Designing a nanobody against AhpD

The target was the bacterial alkyl hydroperoxide reductase AhpD.

Target sequence: MAGVKLYNKSGDEKAVRIQQGIEKKFGFVPEVFQAMGRNGEFLERVLGIAEVAGKGLDPKTKELIIIAVSAVNGCEYCLDAHRSAALAAGVTDEEITAALEVAASISLFNNFNKAISLKSDLKSK

Starting nanobody, numbered sequentially along the chain: QVQLVESGGGLVQAGGSLRLSCAASGRTFIPPLMAWFRQAPGKEREFVAAVYSRGKTYYADSVKGRFTISRDNAKNTVFLQMNSLKPEDTAVYYCAALASPPWASPGFEFDYWGQGTQVTVSS

The two are predicted to dock like this:
Amino acid sequence: MAGVKLYNKSGDEKAVRIQQGIEKKFGFVPEVFQAMGRNGEFLERVLGIAEVAGKGLDPKTKELIIIAVSAVNGCEYCLDAHRSAALAAGVTDEEITAALEVAASISLFNNFNKAISLKSDLKSK
Amino acid sequence: QVQLVESGGGLVQAGGSLRLSCAASGRTFIPPLMAWFRQAPGKEREFVAAVYSRGKTYYADSVKGRFTISRDNAKNTVFLQMNSLKPEDTAVYYCAALASPPWASPGFEFDYWGQGTQVTVSS
Repeated sequence: MAGVKLYNKSGDEKAVRIQQGIEKKFGFVPEVFQAMGRNGEFLERVLGIAEVAGKGLDPKTKELIIIAVSAVNGCEYCLDAHRSAALAAGVTDEEITAALEVAASISLFNNFNKAISLKSDLKSK
Repeated sequence: QVQLVESGGGLVQAGGSLRLSCAASGRTFIPPLMAWFRQAPGKEREFVAAVYSRGKTYYADSVKGRFTISRDNAKNTVFLQMNSLKPEDTAVYYCAALASPPWASPGFEFDYWGQGTQVTVSS
């Protein structure tokens, strides 16, 4: 159960229409899209972003990026789901672990460099 | 590739019970969502029940209280226990699996489908 109000049959006609379309395909509305059901404009644009995000990346690369970002952000729900998606896309368990190692390594440097107030000494364009 | 294979269909009298099983071959992952759909002759495919990998379930109103969906993640198998069967439950039952979470499946299409198992409920 989500920790926030879920909106089914809200007064927002666009949100209801989108949720009805999801229900027709899935048989139910996932709770994340119920929580967004207050604001049909937001829900529509979120789904639009999800549709186009990462175009041009192969599925394995996209899933490894999602796993690394989800691990650093601490989203257990996302990690559980995207481990499955990664395996379906042909990612191996070894590659998942490697992506987590990269995420951990760069997080160490991110935190350390920030803690010592490291200033940029490289030119950028 | 994942292939889904249904079993457990058959002919049963009204009021009877059947248990459907759906096993995923390949066993390369645990799908976040597995579901049962059904299609009667001349009708559109309709949702029956779904279960998330962590156990949360959803049911169509027409089957609530009569059907129970469950899964065994170690065996990568989903089950549908169908009790108090009615002639209206007669259909081909399809197993479906979603490899990606719903927010990463923009078309809201299940990725894998079984070939179906016939359930016939006689009066």

All structures and changes in binding came from computation, and none was measured.

The first round made two mutations in the nanobody's CDR3 loop, S100L and F108M, which were predicted to weaken binding. S100 had only grazed the target's A85, but F108 had nestled among target residues I22, K25, F26, F33 and L47. The variant could not be placed reliably, so its contacts were unknown. Losing an aromatic ring from that largely hydrophobic patch was one plausible cost.

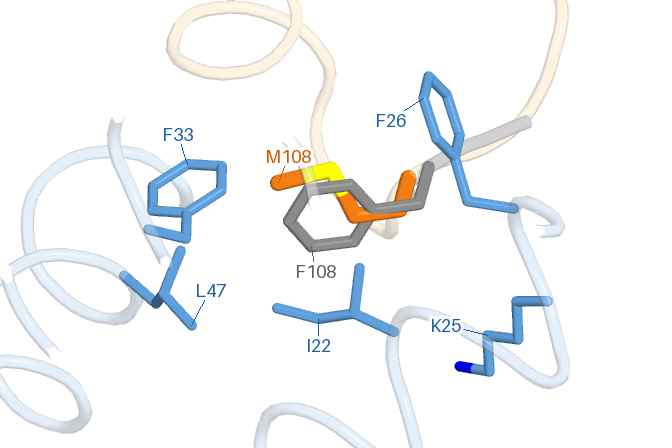
F108M beside target residues I22, K25, F26, F33 and L47, with the old side chain gray, the new one orange and the target's residues blue. These views use one predicted model apiece and draw its polar contacts as dashes; the description keeps to bonds found in a majority of the models.

Round two paired Y58T in CDR2 with P106L in CDR3, and predicted binding was essentially unchanged. Threonine still met the target's F28, as tyrosine had, while leucine kept proline's contact with target E51 and also reached A50. Nearby, the nanobody's F108 lost touch with target L47. The starting design remained the running best.

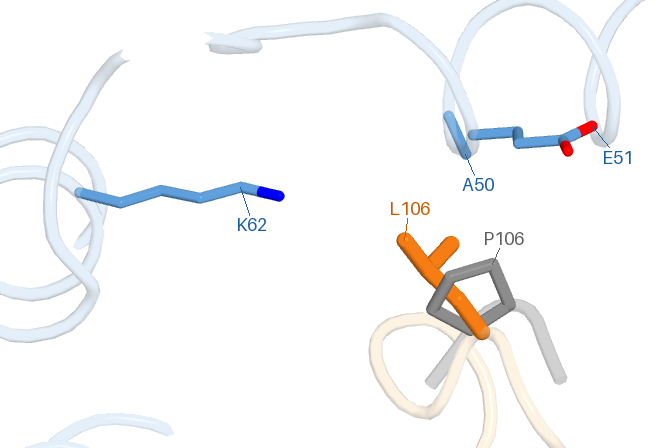
P106L with target residues A50, E51 and K62.

In round three, P32L in CDR1 and A99V in CDR3 were predicted to strengthen binding, and both were carried forward. Position 32 shifted its contact from the target's S84 to A81. Alanine 99 had formed backbone hydrogen bonds with target S84 and A85, whereas valine rested against A88. Alanines leave room on a helix surface, and larger hydrophobic side chains may have filled it better.

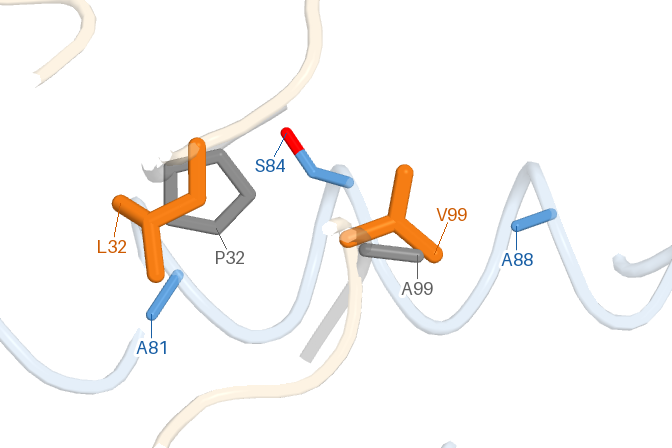
A99V and P32L with target residues A81, S84 and A88.

Round four tried Y58A and G107S, a combination computed to be unfavorable and set aside. Alanine still touched the target's F28, and serine turned a faint contact with target K25 into a backbone hydrogen bond. However, the nanobody's framework residue F47 moved from target F28 to F26, and its P102 lost target P30. Thinner coverage of F28 may have outweighed the new bond.

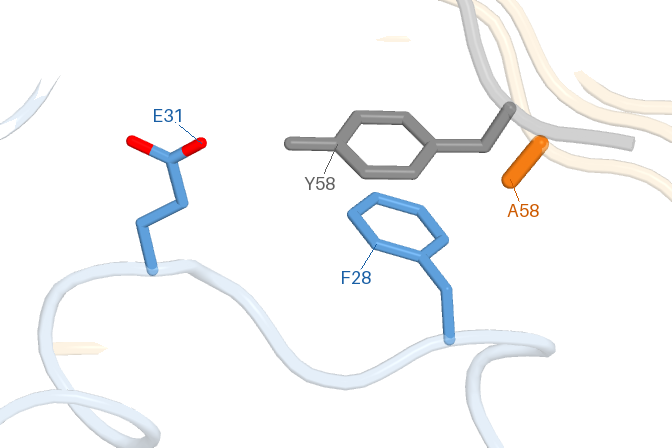
Y58A with target residues F28 and E31.

Next came F29V in CDR1 and V99I in CDR3, which were predicted to be tolerated, without a gain. The smaller residue at 29 still lay against the target's L87 and A88, and the larger one at 99 still met A88. This end of the target helix seemed to accept hydrophobic partners of different sizes. Neither mutation was kept.

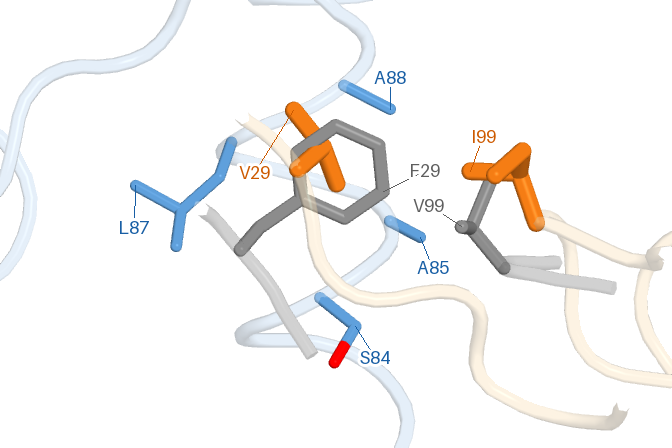
V99I and F29V with target residues S84, A85, L87 and A88.

Round six combined L33S, A104P and F110N, and the result was expected to be a much weaker binder. In the running best, L33 of CDR1 touched the target's F26 and F28, F110 also met F26, and A104 brushed target H82. No dependable arrangement emerged for the variant, which was dropped. Small polar residues probably covered those phenylalanines poorly, although proline could also have distorted CDR3.

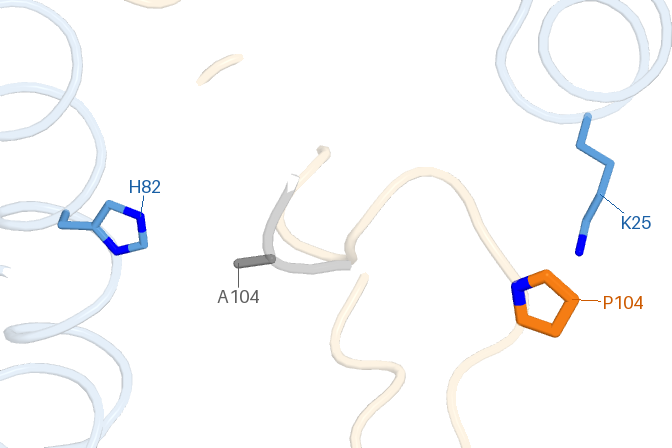
A104P with target residues K25 and H82, the variant overlaid on the earlier design's pose.

The seventh round introduced F108D and E109V, which were predicted to be severely damaging and were discarded. F108 had sat against the target's I22, F26, F33 and L47, and E109 had formed a salt bridge with target K25. The variant's placement was uncertain, but the chemistry suggested a double mismatch: a charge where the target was hydrophobic, and a hydrophobic group where it offered a charge.

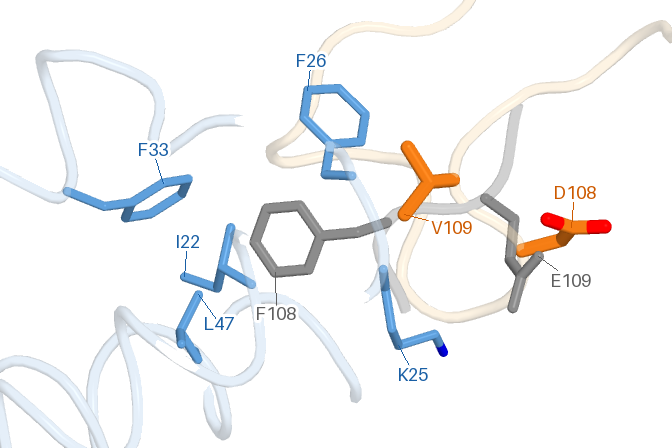
F108D and E109V, overlaid on the earlier design's pose, with target residues I22, K25, F26, F33 and L47.

With L33F, S100Y and P101L, the design in round eight was predicted to bind far worse, so the running best stood. Beforehand, L33 had contacted the target's F26 and F28, S100 had skimmed A85, and P101 had lain against A81 and H82. This variant also lacked a trustworthy binding geometry. Every replacement was bulkier, so crowding was possible, as was the loss of a loop shape held by proline.

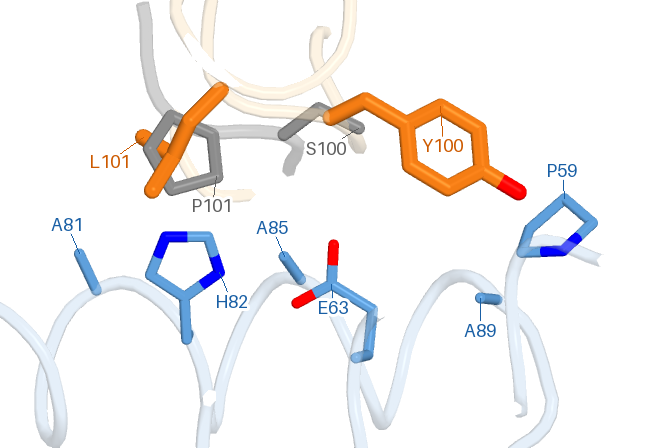
P101L and S100Y with target residues P59, E63, A81, H82, A85 and A89.

Round nine made S105T and F110Y in CDR3. The pair was computed to be favorable and became part of the running best. Neither serine nor threonine at 105 touched the target consistently. Tyrosine 110 preserved the ring's contact with target F26 and added a hydrogen bond to that residue's backbone, while the nanobody's V99 gained a backbone hydrogen bond to target S84. The tyrosine hydroxyl offered a likely explanation, though it was not added on its own.

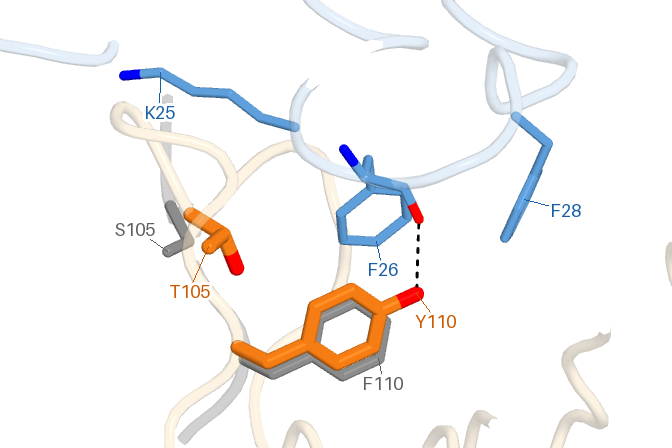
F110Y and S105T with target residues K25, F26 and F28.

In round ten, Y52F in CDR2 and Y110I in CDR3 were predicted to weaken binding sharply, and neither was retained. Phenylalanine 52 maintained the contact with target F28. Isoleucine 110, however, lost the hydrogen bond and scarcely reached target F26, which also slipped away from the nanobody's L33. That pattern suggested that a branched aliphatic side chain could not replace the ring beside F26.

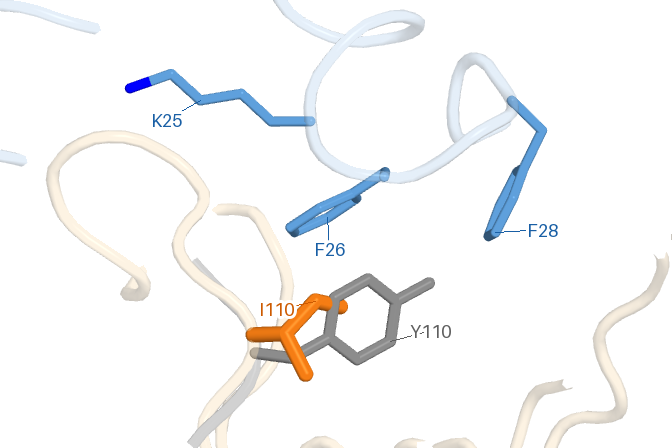
Y110I with target residues K25, F26 and F28.

Round eleven changed CDR1 with R27K and L32E, and the design was predicted to bind about as well as before. Lysine gave up arginine's marginal contacts with target L87 and A88. Glutamate lay against target A81, whereas leucine by then only grazed S84. The nanobody's V99 lost its backbone hydrogen bonds to target S84 and A85. Gains and losses may have cancelled, and the running best did not change.

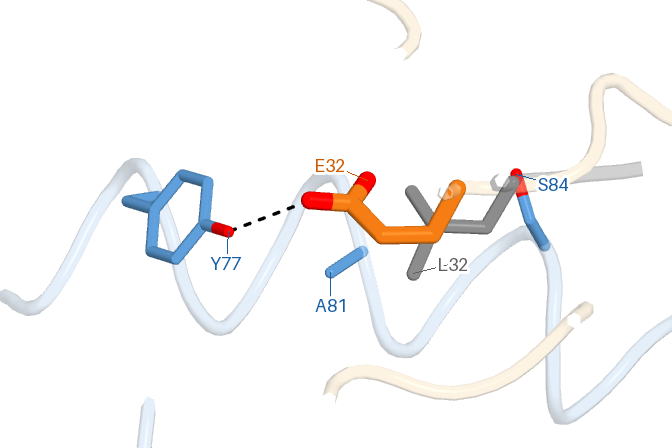
L32E with target residues Y77, A81 and S84.

The twelfth round brought P31L in CDR1 together with P106G and G107N in CDR3. These were predicted to be advantageous and were carried forward. Their own contacts did not explain why: position 31 still just brushed target S84, glycine exchanged proline's contact with E51 for glancing ones with L47, A50 and E51, and asparagine lost a faint contact with K25.

Elsewhere, the nanobody's A104 gained a backbone hydrogen bond to target K62 and its F108 reached target P30, while its P102 left P30 and its W103 lay less closely against target H82. Moving a flexible glycine into proline's place may have let CDR3 settle differently.

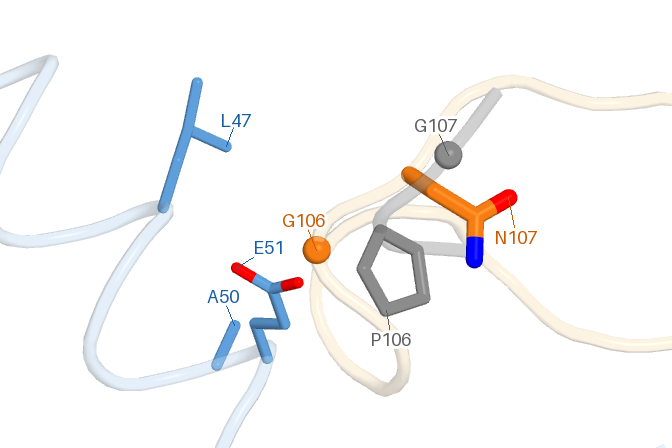
P106G and G107N with target residues L47, A50 and E51.

Round thirteen tested K56S, L98F and Y110F, giving what was expected to be a weaker binder, and it was not kept. Serine 56 in CDR2 lost the salt bridge to target E31. Both new phenylalanines still met target F26, but position 110 no longer bonded to its backbone. The nanobody's R27 and V99 also lost hydrogen bonds, so the cost may have been spread over several polar contacts.

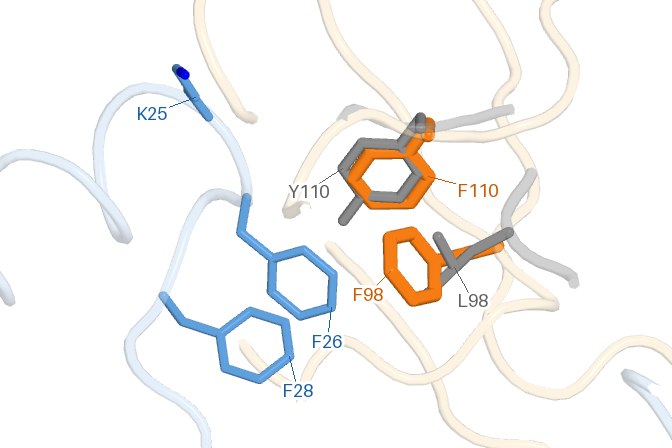
Y110F and L98F with target residues K25, F26 and F28.

G106L and F108G followed in round fourteen and were computed to be strongly unfavorable. Leucine made firmer contact with target L47, A50 and E51 than glycine had. But where F108 had engaged target I22, F26, P30, F33 and L47, glycine merely skirted K25 and F26. The hydrogen bond to target K62 and the salt bridge to K25 disappeared too. Extra contact nearby apparently could not make up for the missing ring, and the pair was dropped.

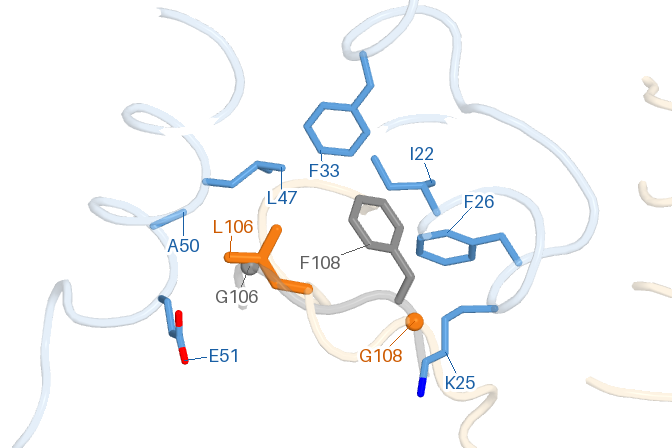
F108G and G106L with target residues I22, K25, F26, F33, L47, A50 and E51.

In round fifteen, the variant carrying W103L and Y110L was predicted to bind much worse and was rejected. Tryptophan had lain against target Y77 and A81 and hydrogen-bonded to H82, while leucine touched F33 instead. Leucine 110 stayed against target F26 without the hydrogen bond. Each mutation removed both a broad ring and a hydrogen-bonding group, which might account for the size of the loss.

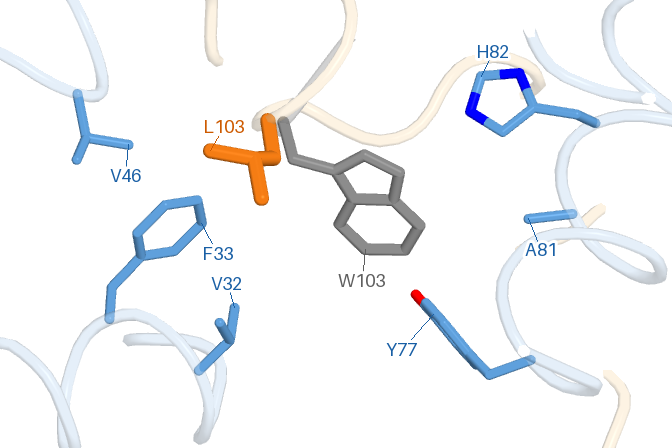
W103L with target residues V32, F33, V46, Y77, A81 and H82.

Round sixteen applied G106I and F108I, which were predicted to weaken binding and were not adopted. Isoleucine 106 rested on target E51, replacing glycine's light contacts. Isoleucine 108 retained target I22, F26 and F33 but missed P30 and L47, and the hydrogen bond to target K62 was lost. The setback was milder than in the rounds with glycine or aspartate at 108, consistent with partial filling of the patch.

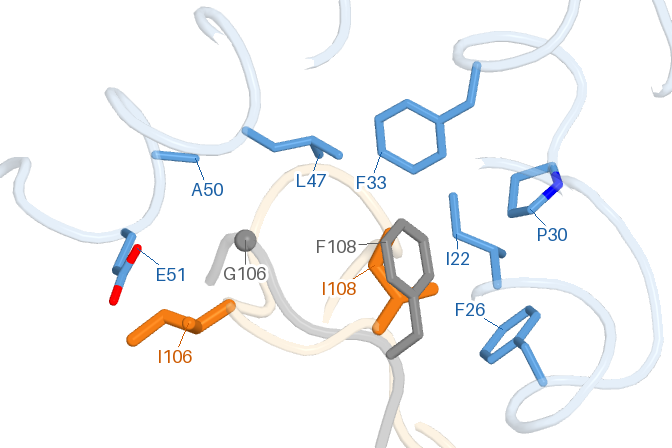
F108I and G106I with target residues I22, F26, P30, F33, L47, A50 and E51.

The best design overall came from round twelve and carried P31L, P32L, A99V, S105T, P106G, G107N and F110Y. It was predicted to bind far better than the starting nanobody, with moderate confidence in the modelled interface.

Final sequence: QVQLVESGGGLVQAGGSLRLSCAASGRTFILLLMAWFRQAPGKEREFVAAVYSRGKTYYADSVKGRFTISRDNAKNTVFLQMNSLKPEDTAVYYCAALVSPPWATGNFEYDYWGQGTQVTVSS

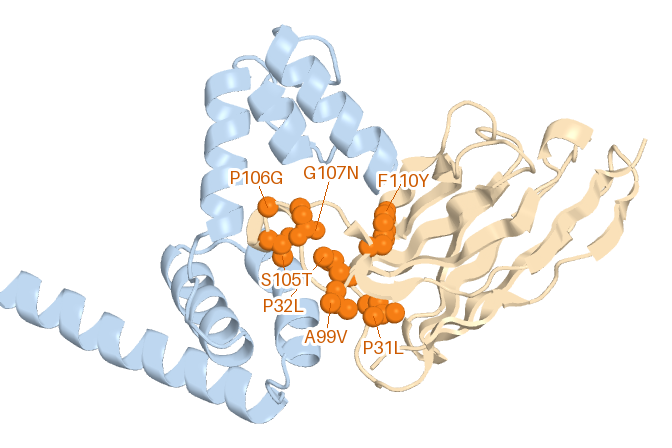
The whole final complex, with the target pale blue, the nanobody pale orange and the side chains that differ from the start as orange spheres.

Taken together, the predictions favored a binder that covered the target's F26, F28 and neighboring hydrophobic residues. On the nanobody, that meant phenylalanine at 108, leucine at 33, and tyrosine at 110, which both touched target F26 and bonded to its backbone. The nanobody's F47, Y52 and Y58 surrounded target F28, although a variant with threonine at 58 was tolerated.

Along the target's helical stretch from Y77 to A88, the preferred design placed tryptophan at 103, proline at 101 and a branched hydrophobic residue at 99, with more latitude at 29 and 32. It also kept salt bridges from the nanobody's E44, R54, K56 and E109 to the target's K24, D80, E31 and K25, respectively.

The predictions argued against removing the rings at 103, 108 or 110, replacing L33, or putting bulky residues at 100 and 101. Because every round combined mutations, these preferences for individual positions remained inferences. The favored designs kept the aromatic side chains of CDR3 and adjusted the packing and hydrogen bonds around them.